# A minibinder against a CUB domain of human LRP3

Our target is a CUB domain of human low-density lipoprotein receptor-related protein 3: CSGKLEQHTERRGVIYSPAWPLNYPPGTNCSWYIQGDRGDMITISFRNFDVEESHQCSLDWLLLGPAAPPRQEAFRLCGSAIPPAFISARDHVWIFFHSDASSSGQAQGFRLSYIRG

Our starting binder has 65 residues: PVVYIEIDRKGPGPWVWIRYRSESPETIEEAIEEAAELLSFLPEEERERMLRNIRRVLEELAAQQ

Here is the predicted structure of the unmutated complex.
Amino acid sequence: CSGKLEQHTERRGVIYSPAWPLNYPPGTNCSWYIQGDRGDMITISFRNFDVEESHQCSLDWLLLGPAAPPRQEAFRLCGSAIPPAFISARDHVWIFFHSDASSSGQAQGFRLSYIRG
Amino acid sequence: PVVYIEIDRKGPGPWVWIRYRSESPETIEEAIEEAAELLSFLPEEERERMLRNIRRVLEELAAQQ
């Protein structure tokens, strides 16, 4: 994460949390945007997921959704269970990762794959 | 195990979460039929595209068994 938006236009790819495969550092903000062609839908699947759990995912979290934060439509994810697959009905997806300054440094983060079509 | 499909209709557009769990539906075909009913609010072309993508994910999950 460089503090700027990473754009992804490939038919498929992989996105990692910062420092992957090492544990993610505290105090980060990362953004990704997947843009498909007209008529595409975007499918996201997780191979790995461990984002430090907090009440209502208020500290460390991953967001997926059809709009940039702070949109109400985005879902926050945290914890160690592999999230379900996500399919956007639109031709794009925004992805945001935040780790709070209080994060313990004990969680590895995530590895997700995407496919558009 | 069976597949559970959740559809979120909030915000600027629908998206689909696909969960794996031990309840109905019991087969991919049953899951597709259920998803088709839940997606009936979409235009037919969008519904068909979404169902095709849902089937792809379900088949990939089954192959990982």

The binder's second strand pairs, backbone to backbone, with the target's strand at Ala85 and Ile87 and with the adjoining Ala89. On one side, binder aromatics meet the target's Phe75, Pro84 and Phe86. On the other, the binder's second helix covers the target's Met41, Ile87 and Ile115. Every structure and outcome here is a computed prediction, with no laboratory measurement behind it.

## The paired strand and its neighbours

We begin by changing the binder's tryptophan 15 to tyrosine, isoleucine 18 to valine and arginine 49 to lysine. On the target, Trp15 touches Pro66, Phe75 and Phe86; Ile18 pairs with Ala85 and touches Ile87; Arg49 meets Met41 and hydrogen-bonds to the Gly39 backbone. This variant is predicted to be the stronger binder, and becomes the running best. Tyr15 adds the target's Ser88, Val18 keeps its pairing but leaves Ile87, and Lys49 also packs against Gly39. No single edit can take the credit.

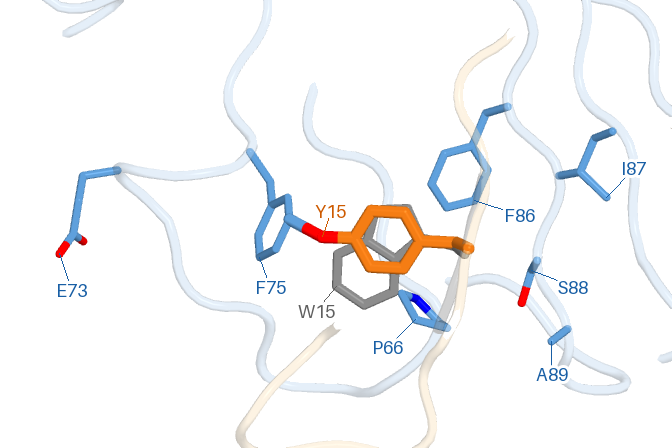
Tryptophan 15 to tyrosine, with the old side chain gray, the new one orange and target residues, including Phe75, Phe86 and Ser88, blue. Only one of the repeated predictions is pictured each time, with dashes for its possible hydrogen bonds; the description keeps to bonds found in a majority of the models.

Next is asparagine 53 to serine, at a helix position resting on the target's Ile87. The edit impairs predicted binding. No reliable bound arrangement emerges; perhaps serine is too short to cover that surface.

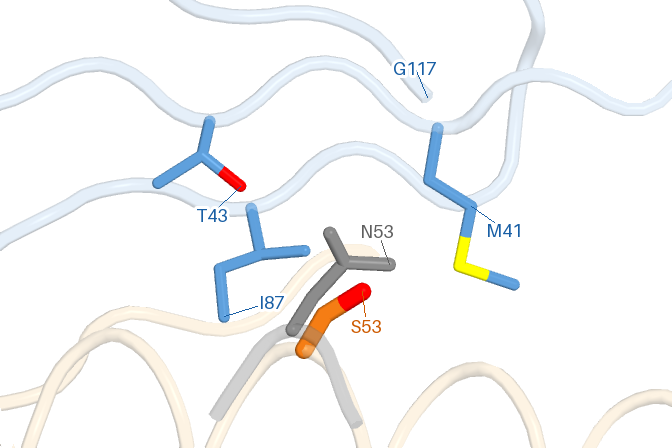
Asparagine 53 to serine, near the target's Thr43 and Ile87.

Now take lysine 10 to arginine, where the first-strand lysine has no steady target contact. The variant is a stronger predicted binder than the running best, and replaces it. Arg10 only grazes the target's Ala74, so its longer reach is a tentative explanation.

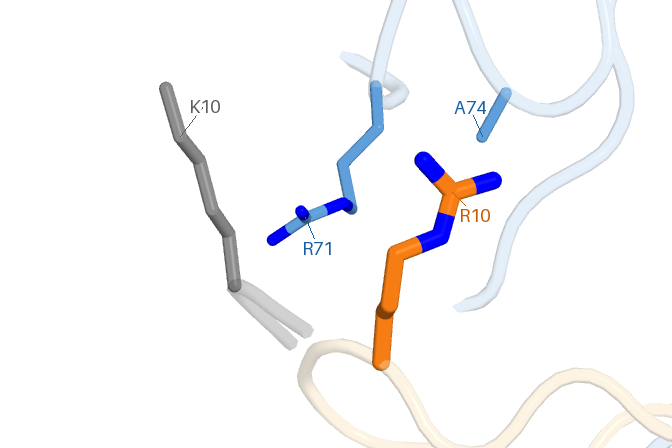
Lysine 10 to arginine, with the old binder laid onto the new pose, near the target's Arg71 and Ala74.

Valine 16 to alanine alters a residue whose backbone pairs with the target's Ile87. Apply it, and predicted binding goes down. The pairing survives, so the contacts don't explain the drop.

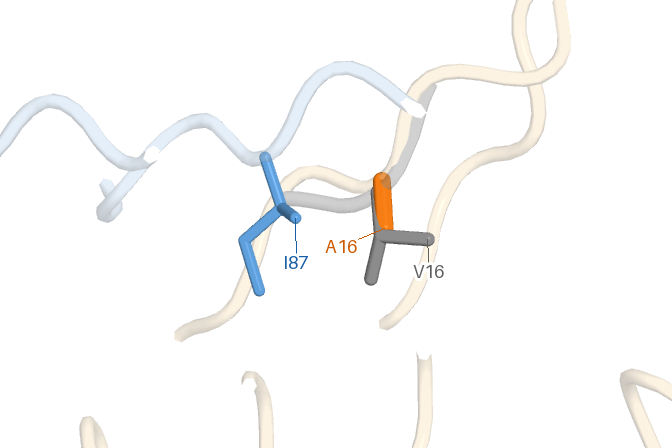
Valine 16 to alanine, beside the target's Ile87.

## The helix over Met41 and Ile87

We assess methionine 50 to serine, where the methionine lies across the target's Met41, Ile87 and Ala89. In the prediction, the variant badly underperforms the running best. Its placement becomes uncertain, plausibly because a small polar group cannot fill this hydrophobic patch.

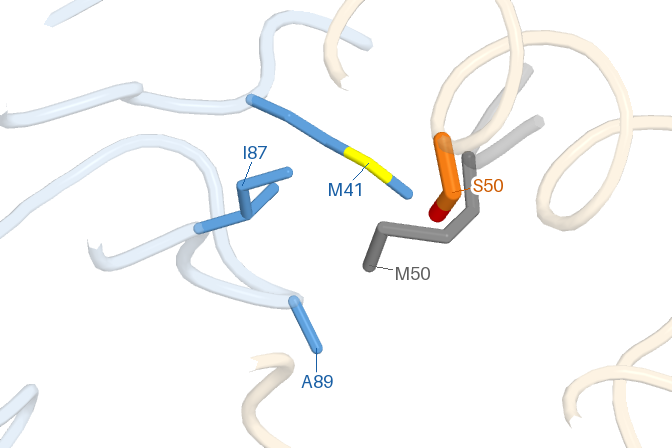
Methionine 50 to serine, with the target's Met41, Ile87 and Ala89.

The next variant combines aspartate 8 to histidine, methionine 50 to phenylalanine and arginine 56 to leucine. On the target, Asp8 touches Phe75, Met50 covers that same patch, and Arg56 touches Ile115 and hydrogen-bonds to Thr43. It is predicted to be much the weaker binder. His8 and Phe50 keep their partners, Leu56 loses contact, and the binder's Asn53 now bonds to Thr43. Losing arginine may hurt, or the rigid ring may fit poorly; we cannot separate them.

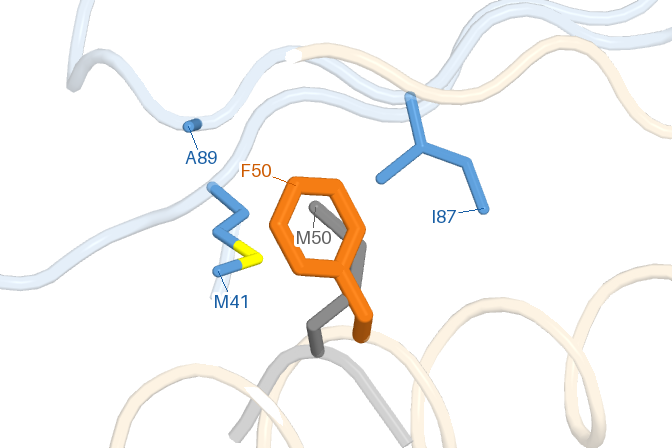
Methionine 50 to phenylalanine, with the target's Met41, Ile87 and Ala89.

Glutamate 46 to arginine reverses a charge that just brushes the target's Met41. It doesn't appreciably move predicted binding, so we keep the running best. Arg46 hydrogen-bonds to the target backbone at Gly39 and Ala89, while the binder's Lys49 loses its Gly39 bond and touches Asp40. Gain and loss may cancel.

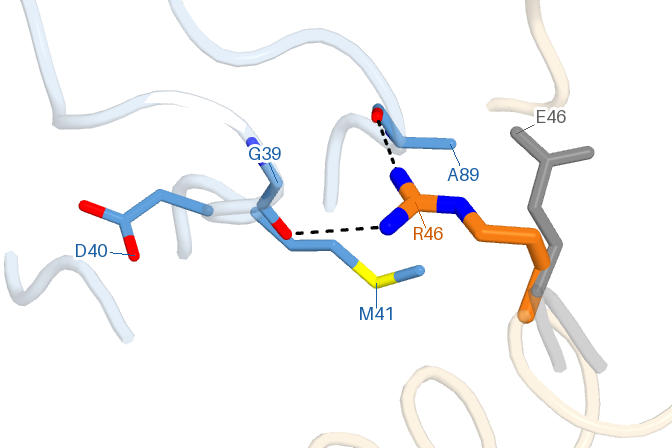
Glutamate 46 to arginine, near the target's Gly39, Asp40, Met41 and Ala89.

Consider isoleucine 54 to threonine, another position packed against the target's Ile87. This is a weaker predicted binder than the running best. Threonine hardly reaches Ile87, suggesting that a larger nonpolar side chain suits the spot.

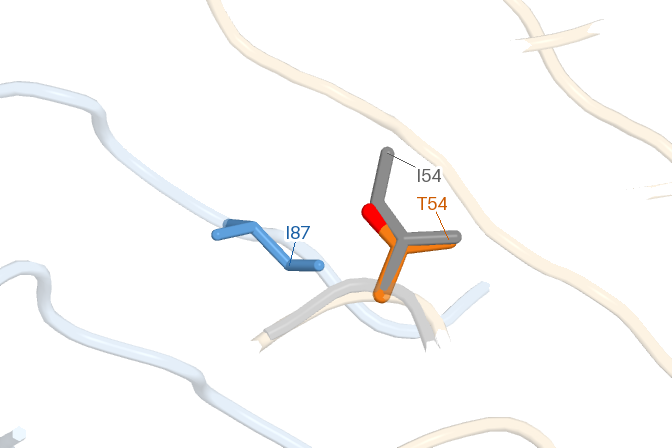
Isoleucine 54 to threonine, beside the target's Ile87.

## The strands and their connecting loop

Here we pair proline 12 to glutamine with tryptophan 17 to phenylalanine. Pro12 touches the target's Pro66 and bonds through its backbone to Arg90; Trp17 spans the target's Leu64, Phe75, Leu77, Pro84 and Phe86. With both edits applied, predicted binding stays roughly flat, and neither is kept. Gln12 retains both partners, while Phe17 gives up the leucines. The remaining ring contacts may suffice, unless glutamine is compensating.

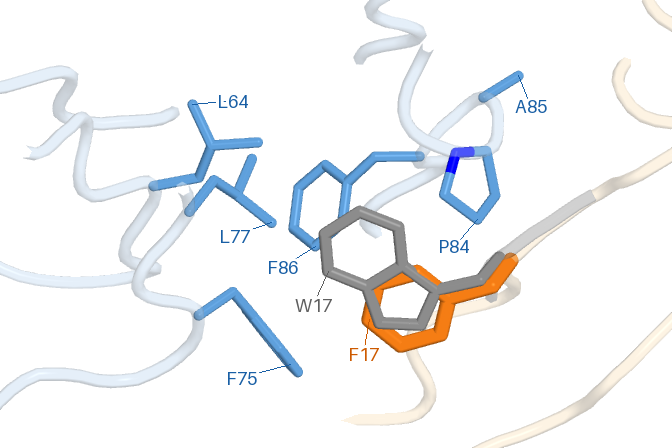
Tryptophan 17 to phenylalanine, among the target's Leu64, Phe75, Leu77, Pro84 and Phe86.

We assess proline 1 to glycine with proline 14 to valine. Pro1 has no steady contact, while Pro14 packs and pairs with the target's Ala89. The variant far outperforms the running best in predicted binding, and takes its place. Gly1 stays clear, and Val14 keeps only the pairing. The binder's Tyr4 gains the target's Pro84, Arg10 gains Glu73 and a hydrogen bond to the Ala74 backbone, and Pro12 lets go of Pro66 and its Arg90 bond. Valine favors strands and may let this region settle differently, though neither edit is tested alone.

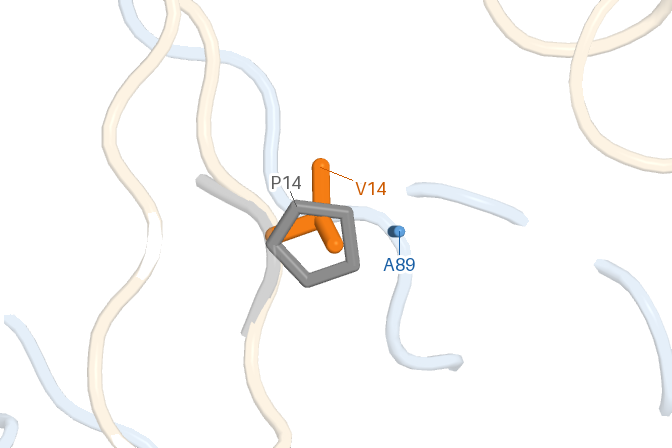
Proline 14 to valine, beside the target's Ala89.

## The rim of the interface

From this running best we build arginine 56 to glutamine with valine 57 to isoleucine. The old residues touch the target's Ile115 and Thr43, respectively. The variant is predicted to be far weaker. It finds no dependable position on the target; lost reach at 56 or crowding at 57 could be responsible.

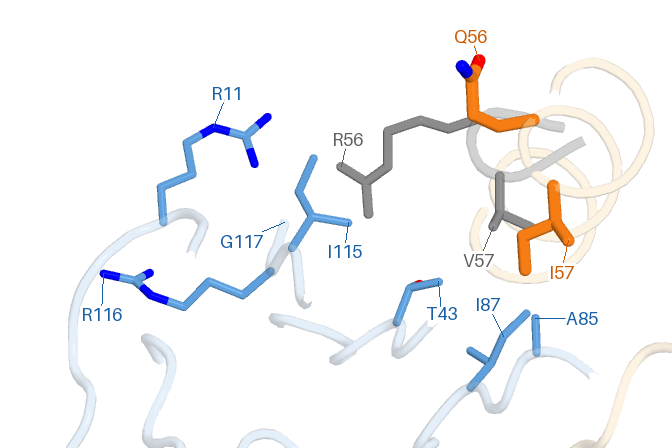
Valine 57 to isoleucine and arginine 56 to glutamine, near the target's Thr43, Ile87 and Ile115.

Now come tyrosine 4 to phenylalanine, arginine 10 to aspartate and asparagine 53 to alanine. On the target, Tyr4 touches Pro84; Arg10 engages Glu73, Ala74 and Phe75; Asn53 touches Ile87 and bonds to the Gly117 backbone. Together the edits severely impair predicted binding. Phe4 and Asp10 lose contact, Ala53 keeps only Ile87, and other contacts rearrange. A negative charge near the target's Glu73 is one suspect among several.

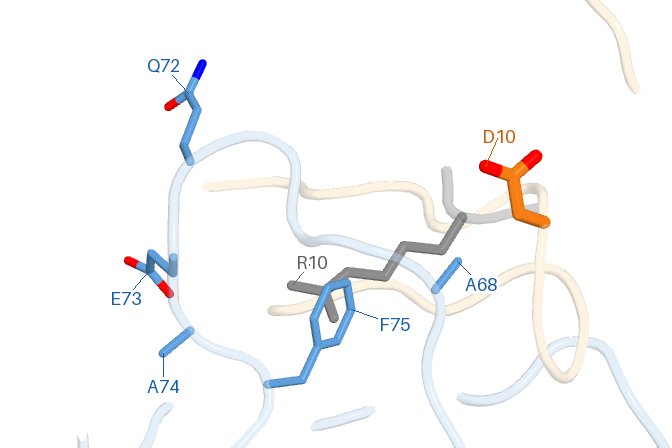
Arginine 10 to aspartate, near the target's Glu73, Ala74 and Phe75.

Take tryptophan 17 to tyrosine with leucine 61 to phenylalanine. Trp17 now rests on the target's Phe75, Pro84 and Phe86, and Leu61 skims Ala85. This is a much weaker predicted binder than the running best. The binder shifts: Tyr17 keeps only Pro84, Phe61 has no steady contact, and Arg10 loses the target's Glu73 and Ala74. Since phenylalanine seemed tolerated at 17, tyrosine's hydroxyl or the added bulk at 61 may be the trouble.

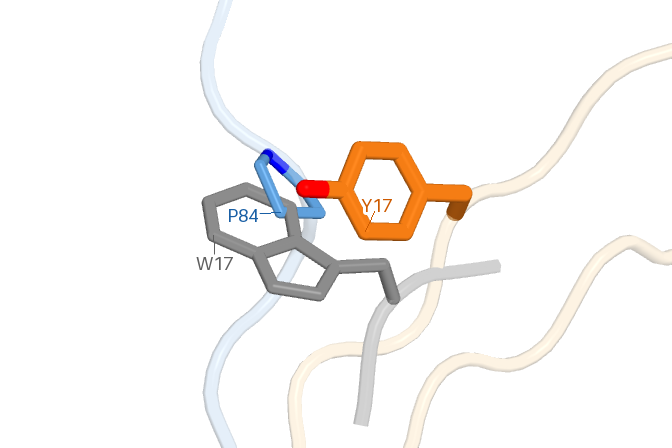
Tryptophan 17 to tyrosine, with the old binder laid onto the new pose, beside the target's Pro84.

## Around the strand pairing

Valine 16 to alanine returns, with the valine still paired to the target's Ile87. Applied to the present running best, it leaves predicted binding about flat, and is not kept. Ala16 both pairs with and packs against Ile87. Its effect apparently depends on the surrounding design.

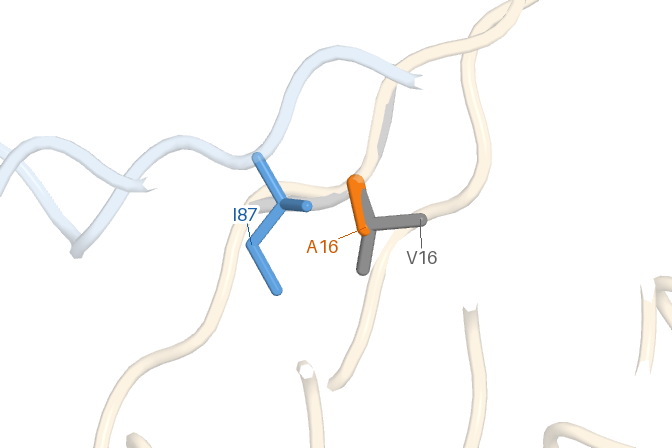
Valine 16 to alanine, with the target's Ile87.

We assess arginine 21 to serine, glutamate 33 to arginine and valine 57 to threonine. Only Val57 steadily touches the target, at Thr43. The variant is predicted to perform like the running best, which stays. Positions 21 and 33 remain out of contact, and Thr57 keeps Thr43, probably because threonine resembles valine in shape.

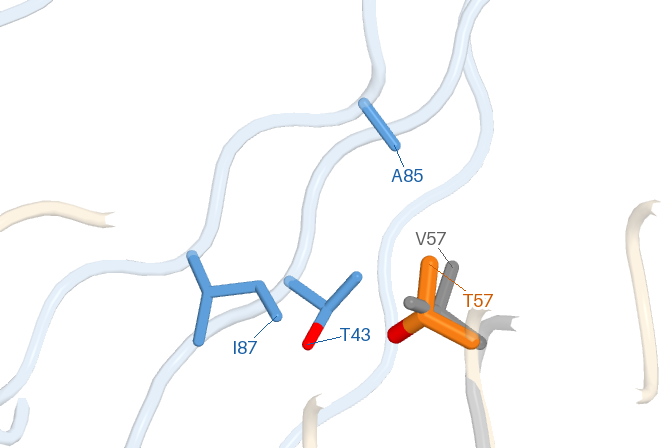
Valine 57 to threonine, near the target's Thr43, Ala85 and Ile87.

Isoleucine 5 to valine trims a first-strand residue with no steady target contact. Built from the running best, this variant is predicted to bind far more weakly. Val5 makes no contact either, but the binder's Val57 loses the target's Thr43. Altered packing within the binder might displace the helix, though the contacts cannot establish that.

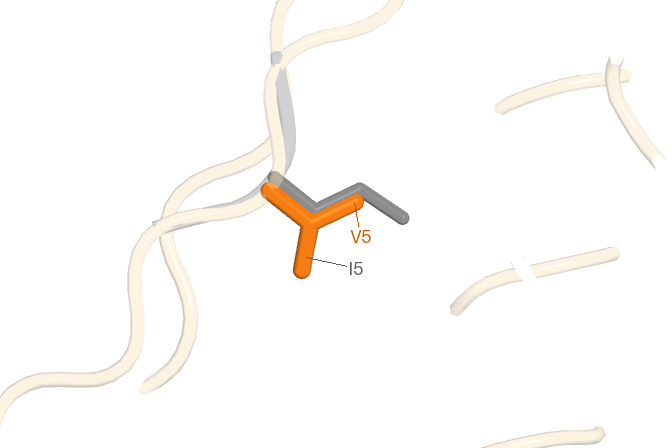
Isoleucine 5 to valine, with no target residue close enough to draw.

## The whole interface

The best design overall is the running best we reach with proline 1 to glycine and proline 14 to valine: GVVYIEIDRRGPGVYVWVRYRSESPETIEEAIEEAAELLSFLPEEEREKMLRNIRRVLEELAAQQ

It also carries Arg10, Tyr15, Val18 and Lys49. Its interface is confidently modelled, and its predicted binding is far better than the start's.

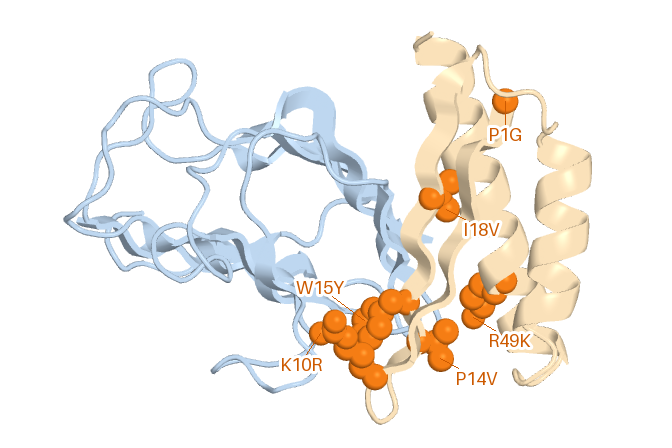
The final complex, with the target pale blue, the binder pale orange and side chains that differ from the start as orange spheres.

So what does this target want? The predictions favor a strand whose backbone at binder positions 14, 16 and 18 pairs with the target's Ala89, Ile87 and Ala85. They favor aromatics at 15 and 17 over the target's Phe75 and Phe86, and arginine at 10 reaching toward Glu73.

On the helix, they favor hydrophobic Met50 and Ile54, with Asn53, around the target's Ile87. At the rim, the best design has Lys49 at the target's Gly39, Arg56 on Ile115, a compact residue at 57 on Thr43, and Glu60 in a salt bridge with the target's Arg12.

The predictions argue against small polar replacements at binder positions 50, 53 and 54, and against trimming Ile5, even though it makes no steady target contact. Less certainly, because the edits come in combinations, they disfavor aspartate at 10, tyrosine at 17 and replacing Arg56.